# Point mutations in a nanobody against a DUF3343 domain-containing protein

Target, a DUF3343 domain-containing protein from Myxococcia: MSSCDAETPYGVVLFRSVQAALAAEKILAGEKIAHKLIAVPRHISSNCGFCLRIQWADREAVERLLPAEKLGVEGIVPL

Starting nanobody, numbered sequentially along the chain: QVQLQESGGGLVQAGGSLKLSCTASGLISDIYMLGWFRQIARKKREFVASIFLRNGHTNYLDSVKGRFIISRDDAKNTLYLQMNSLKPEDTAVYYCAAVKARDDGYPDILEFYWGQGTQVTVSS

Modelled complex:
């Protein structure tokens, strides 16, 4: 049986605020999780904002490191 | 590509007010966000306030919300931070930041440009 991998190697961590995104970026940098601070992609939202691009394979580790209620994480979606 | 110069820092008593300025020059036509960060002694630089240039939406650090007001004067290419009801814990070097988002058909990577910083000291 073929298990289809996600079609993208990346995921995007979404945040309610710039402050939340920057705080999370510091955490991922300290834990040495590969990431990039990016503008919210236009296909996700036309609003201005910051989010983090991560490797999709790291999403579970990121969810453990970034508890949503403490860090204002709105979700992780495939990029 | 972007040069930023802060001014307006100084010594002020707790409860007082201070207004910071930041003048931007260089390649400034495509700035995505302007903001203020601060570095408290022996701590990492922290976000204070920002304004997105496209829509004017502002963001604030929770502990300064209601006390600090970010604004801009487009004619002067100047960003301001009005700081009211200052507390000793607001003591820091305040940095102006400009953020560009490269729009080259891929997720727009953010590029940060920083000023030299201005010292704000709040005495009790």
């Amino acid at each position: 049986m073929s298990s289809c991998d996600a079609e993208t190697p990346y995921g995007v961590v979404l945040f309610r605020s710039v402050q939340a995104a920057l705080a999370a970026e510091k955490i991922l940098a300290g834990e040495k999780i590969a990431h990039k601070l990016i503008a919210v992609p236009r296909h996700i939202s036309s609003n201005c904002g910051f989010c983090l691009r991560i490797q999709w394979a790291d999403r579970e580790a990121v969810e453990r490191l970034l508890p949503a209620e403490k860090l204002g994480v709105e979700g992780i979606v495939p990029l | 590509q972007v040069q930023l110069q802060e001014s307006g820092g100084g010594l002020v008593q707790a409860g007082g007010s201070l207004k910071l300025s930041c003048t931007a020059s260089g390649l400034i036509s495509d700035i995505y966000m302007l903001g203020w960060f601060r570095q408290i002694a022996r701590k990492k630089r922290e976000f204070v306030a920002s304004i997105f240039l496209r829509n004017g939406h502002t963001n604030y650090l929770d502990s300064v919300k209601g006390r600090f007001i970010i604004s801009r004067d487009d004619a002067k290419n100047t960003l301001y931070l009005q700081m009211n009801s200052l507390k000793p814990e607001d003591t820091a070097v305040y940095y102006c930041a400009a953020v560009k988002a490269r729009d080259d058909g891929y997720p727009d990577i953010l590029e940060f440009y920083w000023g030299q910083g201005t010292q704000v000291t709040v005495s009790s």

All structures and effects on binding were predicted by computer rather than measured.

Trial 1. For this binder, F to N at position 52 was predicted to hinder binding severely. In the parent, at this point the starting design, F52 of CDR2 lay against target V18, C48, G49 and F50. N52 only grazed G49, and binder R54 lost its contacts with target S46 and C48. This largely nonpolar patch probably needs a broad, flat ring to cover it. The mutation was dropped.

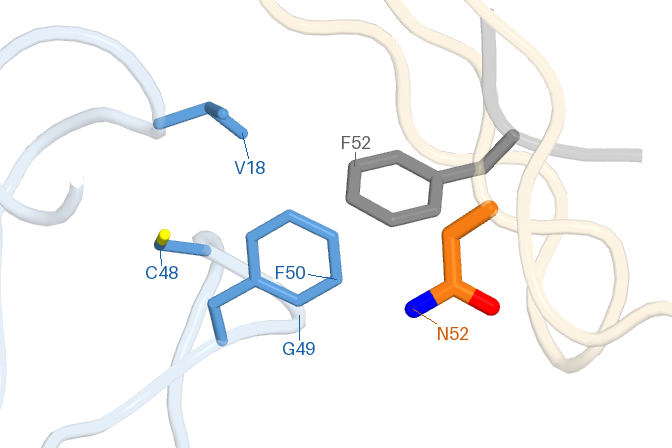
F to N at position 52 beside target V18, C48, G49 and F50, with the old side chain gray, the new one orange and target residues blue. Dashes in these pictures mark polar contacts in a single prediction; only those that persist from model to model count as bonds in the text.

Trial 2. Following L to R at position 110, the modelled complex showed greatly impaired binding. L110 of CDR3 had formed a backbone-to-backbone hydrogen bond with target L37 and nestled among L37, I38, A39 and F50. The variant had no reliable docked position, so its contacts were unknown, but a long, charged side chain is plausibly a poor match for these hydrophobic strand residues. L110 stayed.

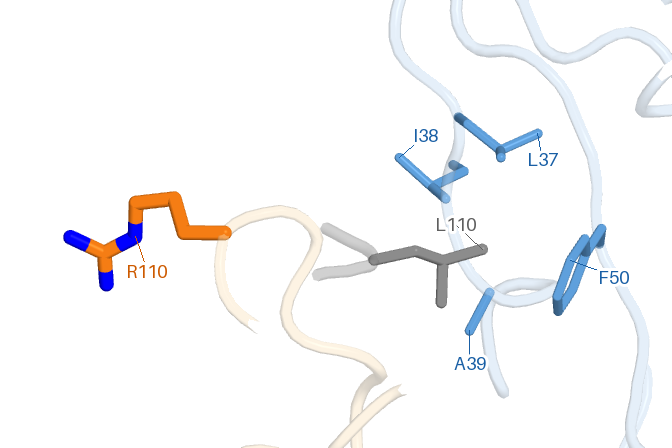
L to R at position 110, overlaid on the parent's pose, with target L37, I38, A39 and F50.

Trial 3. In the model, M to E at position 33 rendered the binder far less sticky toward the target. M33 of CDR1 had rested on target V18 and F50, and the variant could not be placed with confidence. Burying a carboxylate between two nonpolar residues would strip it of water without offering a countercharge, a likely reason for the result. The parent was kept.

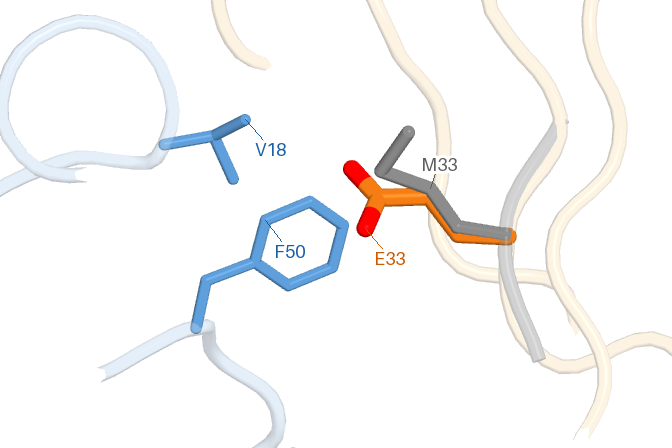
M to E at position 33, overlaid on the parent's pose, with target V18 and F50.

Trial 4. Following Y to F at position 32, predicted binding to the target was reduced. Y32 of CDR1 had touched target A39, C48 and F50 and hydrogen-bonded to the backbone of G49. Lacking the hydroxyl, F32 retained only A39 and F50. Binder L110 also lost its backbone bond to target L37, although binder Y106 picked up contact with target H43. The hydroxyl seemed to anchor the ring against the target's loop, and tyrosine was retained.

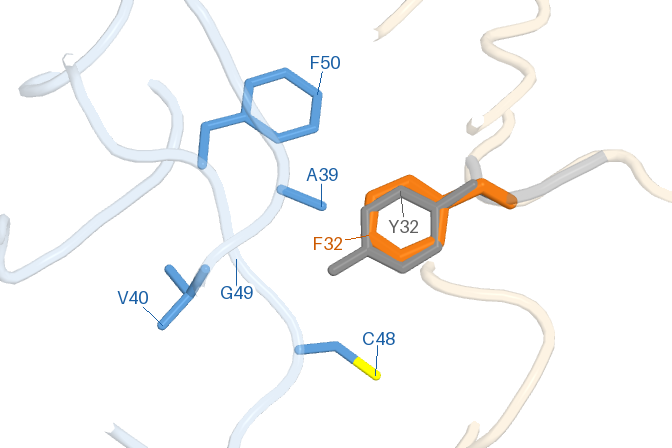
Y to F at position 32, with target A39, V40, C48, G49 and F50.

Trial 5. Introducing L to N at position 110 into the binder sharply decreased its predicted affinity. No trustworthy arrangement of the complex emerged to replace the one with leucine against target L37, I38, A39 and F50. Asparagine is uncharged and close to leucine in size, which suggested that polarity alone was enough to upset this site. The mutation was discarded.

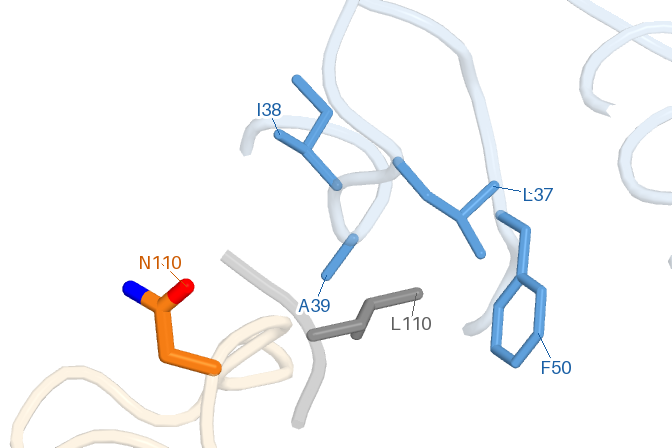
L to N at position 110, overlaid on the parent's pose, with target L37, I38, A39 and F50.

Trial 6. The computed change in binding for S to R at position 50 of the binder was a large decrease. This CDR2 serine had only brushed target V18, and the variant's placement was uncertain. With binder M33, F47 and F52 all gathered around V18, there was probably little room for a bulky, charged group. A residue that makes almost no contact may still need to be small. S50 remained.

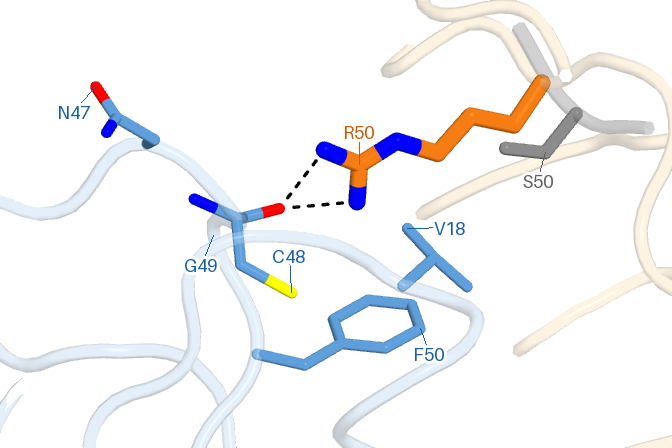
S to R at binder position 50, with target V18, N47, C48, G49 and F50.

Trial 7. For this binder, F to K at position 52 was expected to hinder binding greatly. The parent's ring had covered target V18, C48, G49 and F50, whereas the lysine variant gave no dependable model of the complex. Lysine has a hydrocarbon stem, but a thin, flexible chain with a charged tip presumably could not stand in for an aromatic face. F52 was kept.

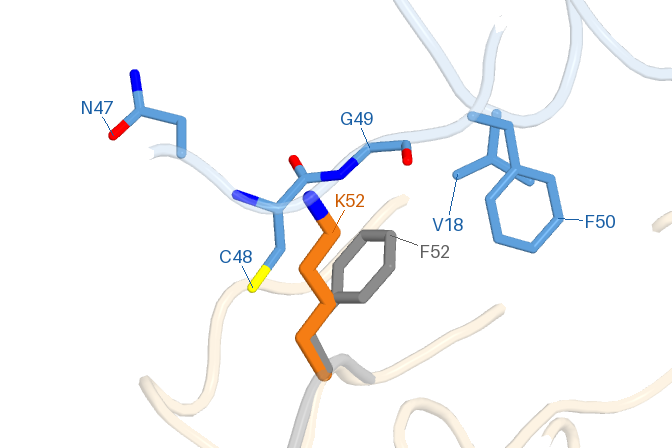
F to K at position 52, overlaid on the parent's pose, with target V18, N47, C48, G49 and F50.

Trial 8. Following R to E at position 54, the complex showed improved binding in the prediction. R54 of CDR2 had touched target C48 and hydrogen-bonded to the backbone of S46. E54 kept only the C48 contact, but in CDR3, binder Y106 settled against target P41 and formed hydrogen bonds to the backbones of R42 and H43. Removing a positive charge near target R42 may have helped this loop fit, though that link was only an inference. This variant became the parent.

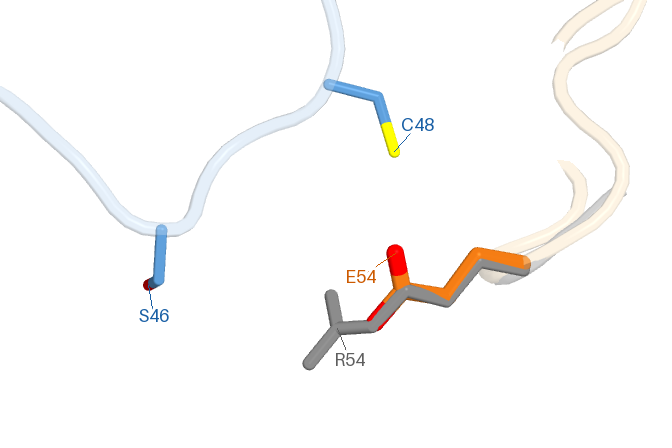
R to E at position 54, with target S46 and C48.

Trial 9. In the model, Y to I at position 106 made the binder less sticky toward the target. Y106 had lain along target P41, R42 and H43, hydrogen-bonding with the last two, while I106 made no lasting contact. Isoleucine is shorter and has no hydroxyl, so it probably lacked both the reach and the polar group suited to this loop. The parent stood.

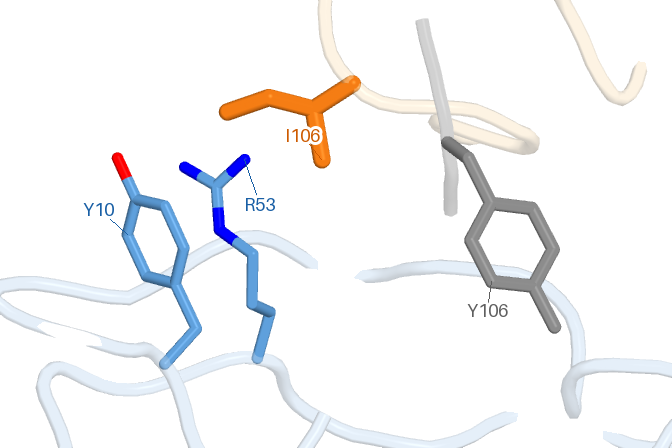
Y to I at position 106, with the parent overlaid on the variant's pose and target Y10 and R53 drawn.

Trial 10. Following F to L at position 52, computed binding to the target was greatly reduced. Of the ring's four target partners, L52 reached only G49. Binder Y32 and E54 also came away from target C48, and binder M33 from target V18. New contacts, including binder N59 with the backbone of target V18 and binder L61 with target Q19, did not compensate. Hydrophobicity alone appeared insufficient without the ring's size and shape, and the mutation was dropped.

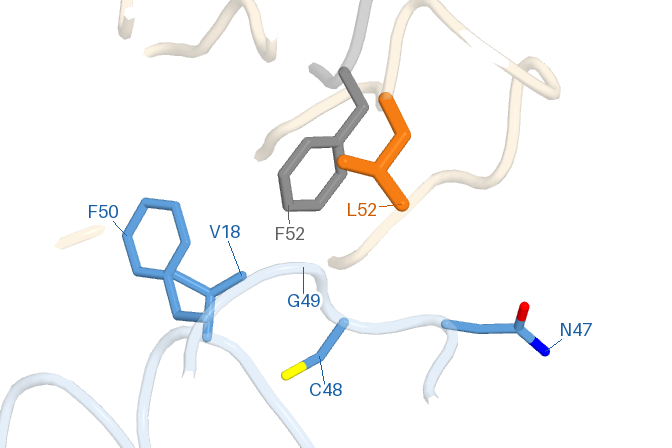
F to L at position 52, with target V18, N47, C48, G49 and F50.

Trial 11. Introducing I to N at position 109 decreased the binder's predicted affinity. I109 of CDR3 had only skimmed target L37, I38 and R53. N109 hydrogen-bonded to target K36, and binder N59 and D62 gained bonds to target V18 and Q19. However, binder R45 lost its backbone bond to target K26, and binder Y106 lost its bonds to the backbones of target R42 and H43. The binder may have shifted, trading established contacts for less useful ones. I109 was retained.

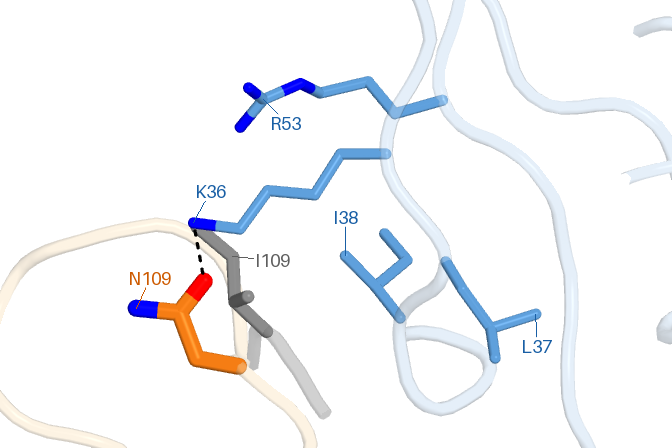
I to N at position 109, with target K36, L37, I38 and R53.

Trial 12. The computed change in binding for N to Q at position 55 was negligible. N55 of CDR2 had scarcely reached target C48. The longer Q55 touched target N47 and C48 and hydrogen-bonded to the backbones of S46 and C48. The added contacts did not explain the flat result, although exposed hydrogen bonds often do little more than replace bonds to water. The mutation was not carried forward.

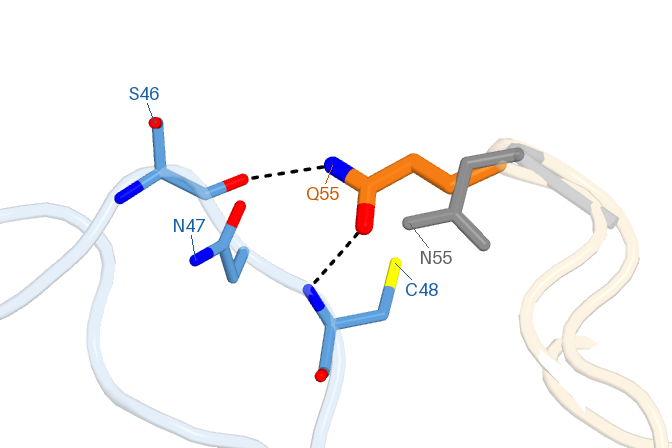
N to Q at position 55, with target S46, N47 and C48.

Trial 13. For this binder, P to T at position 107 was predicted to help binding. P107 of CDR3 had sat against target I38, R53 and L79. T107 kept all three contacts and added a hydrogen bond to R53, which also gained a salt bridge with binder D104. Binder Y106 moved onto target T8 and Y10, giving up P41 and its bond to R42, and binder N59 left target V18. Threonine offers both a methyl group and a hydroxyl, which probably suited this mixed surface, and removing proline may have let the loop adjust. This variant became the parent.

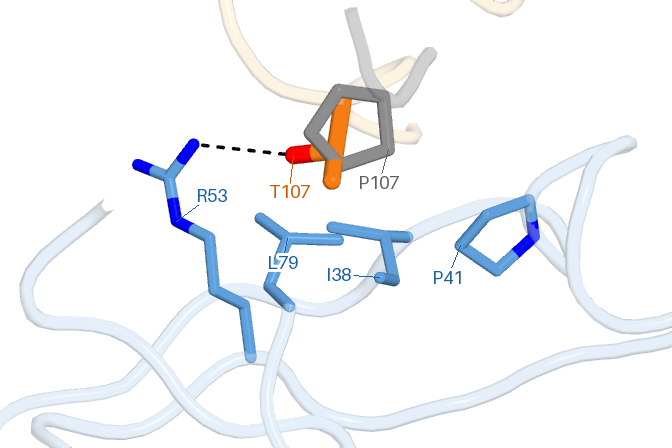
P to T at position 107, with target I38, P41, R53 and L79.

Trial 14. Following L to I at position 110, the modelled complex showed impaired binding. I110 kept the backbone bond to target L37 and touched the same L37, I38, A39 and F50, so the contacts did not account for the loss. Isoleucine branches closer to the backbone and may have fitted less snugly. The penalty was milder than with arginine or asparagine, but leucine stayed.

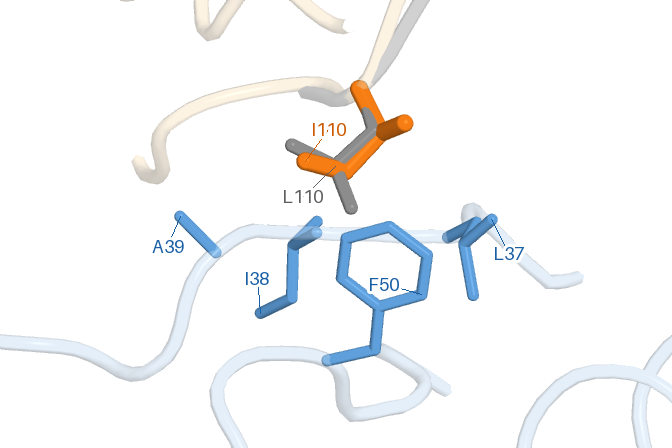
L to I at position 110, with target L37, I38, A39 and F50.

Trial 15. In the model, E to S at position 54 left the binder about as sticky toward the target as before. In the current parent, E54 formed a salt bridge with target R42 and touched C48, while S54 merely grazed C48. The salt bridge thus seemed dispensable, suggesting that the earlier gain here owed more to losing arginine than to acquiring a negative charge. E54 was kept.

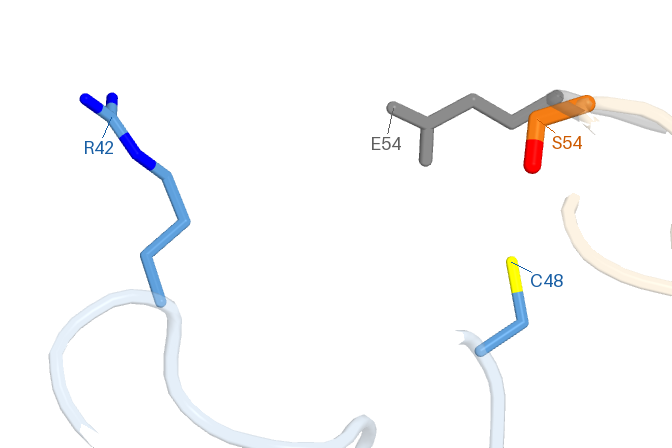
E to S at position 54, with target R42 and C48.

Trial 16. Following L to H at position 110, predicted binding to the target was severely reduced. The variant could not be docked with any certainty. Histidine's rigid, polar ring was probably ill suited to the place leucine occupied among target L37, I38, A39 and F50, in keeping with the other polar replacements. The parent was unchanged.

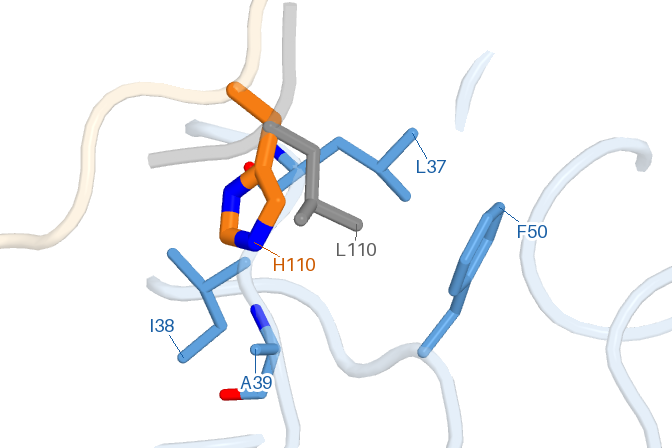
L to H at position 110, overlaid on the parent's pose, with target L37, I38, A39 and F50.

The best design carried R to E at position 54 and P to T at position 107. Its interface was modelled with confidence, and it was predicted to bind far better than the starting nanobody.

Final sequence: QVQLQESGGGLVQAGGSLKLSCTASGLISDIYMLGWFRQIARKKREFVASIFLENGHTNYLDSVKGRFIISRDDAKNTLYLQMNSLKPEDTAVYYCAAVKARDDGYTDILEFYWGQGTQVTVSS

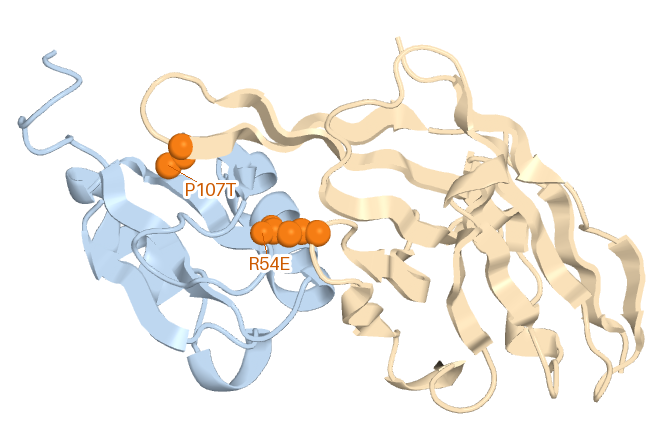
The whole final complex, with the target pale blue, the binder pale orange and the side chains that differ from the start as orange spheres.

Overall, the predictions favored a closely fitted hydrophobic core around target V18, L37, A39 and F50. On the binder, this meant an aromatic ring at 52, leucine at 110, a nonpolar side chain such as methionine at 33, a small residue at 50, and tyrosine at 32 to bond with the backbone of target G49. Binder D108 and L110 paired their backbones with target A39 and L37. Binder V99 and F112 also covered target F50, and framework F37 and F47 met target L22, though these four were never mutated.

Around that core, the predictions favored threonine at binder position 107, which joined binder D104 in engaging target R53, along with tyrosine at 106 and isoleucine at 109. At 54, glutamate or serine was preferable to arginine. They argued against putting charged or polar side chains into the core, swapping core residues even for similar hydrophobic ones, and assuming that an extra hydrogen bond or salt bridge at the rim would strengthen binding.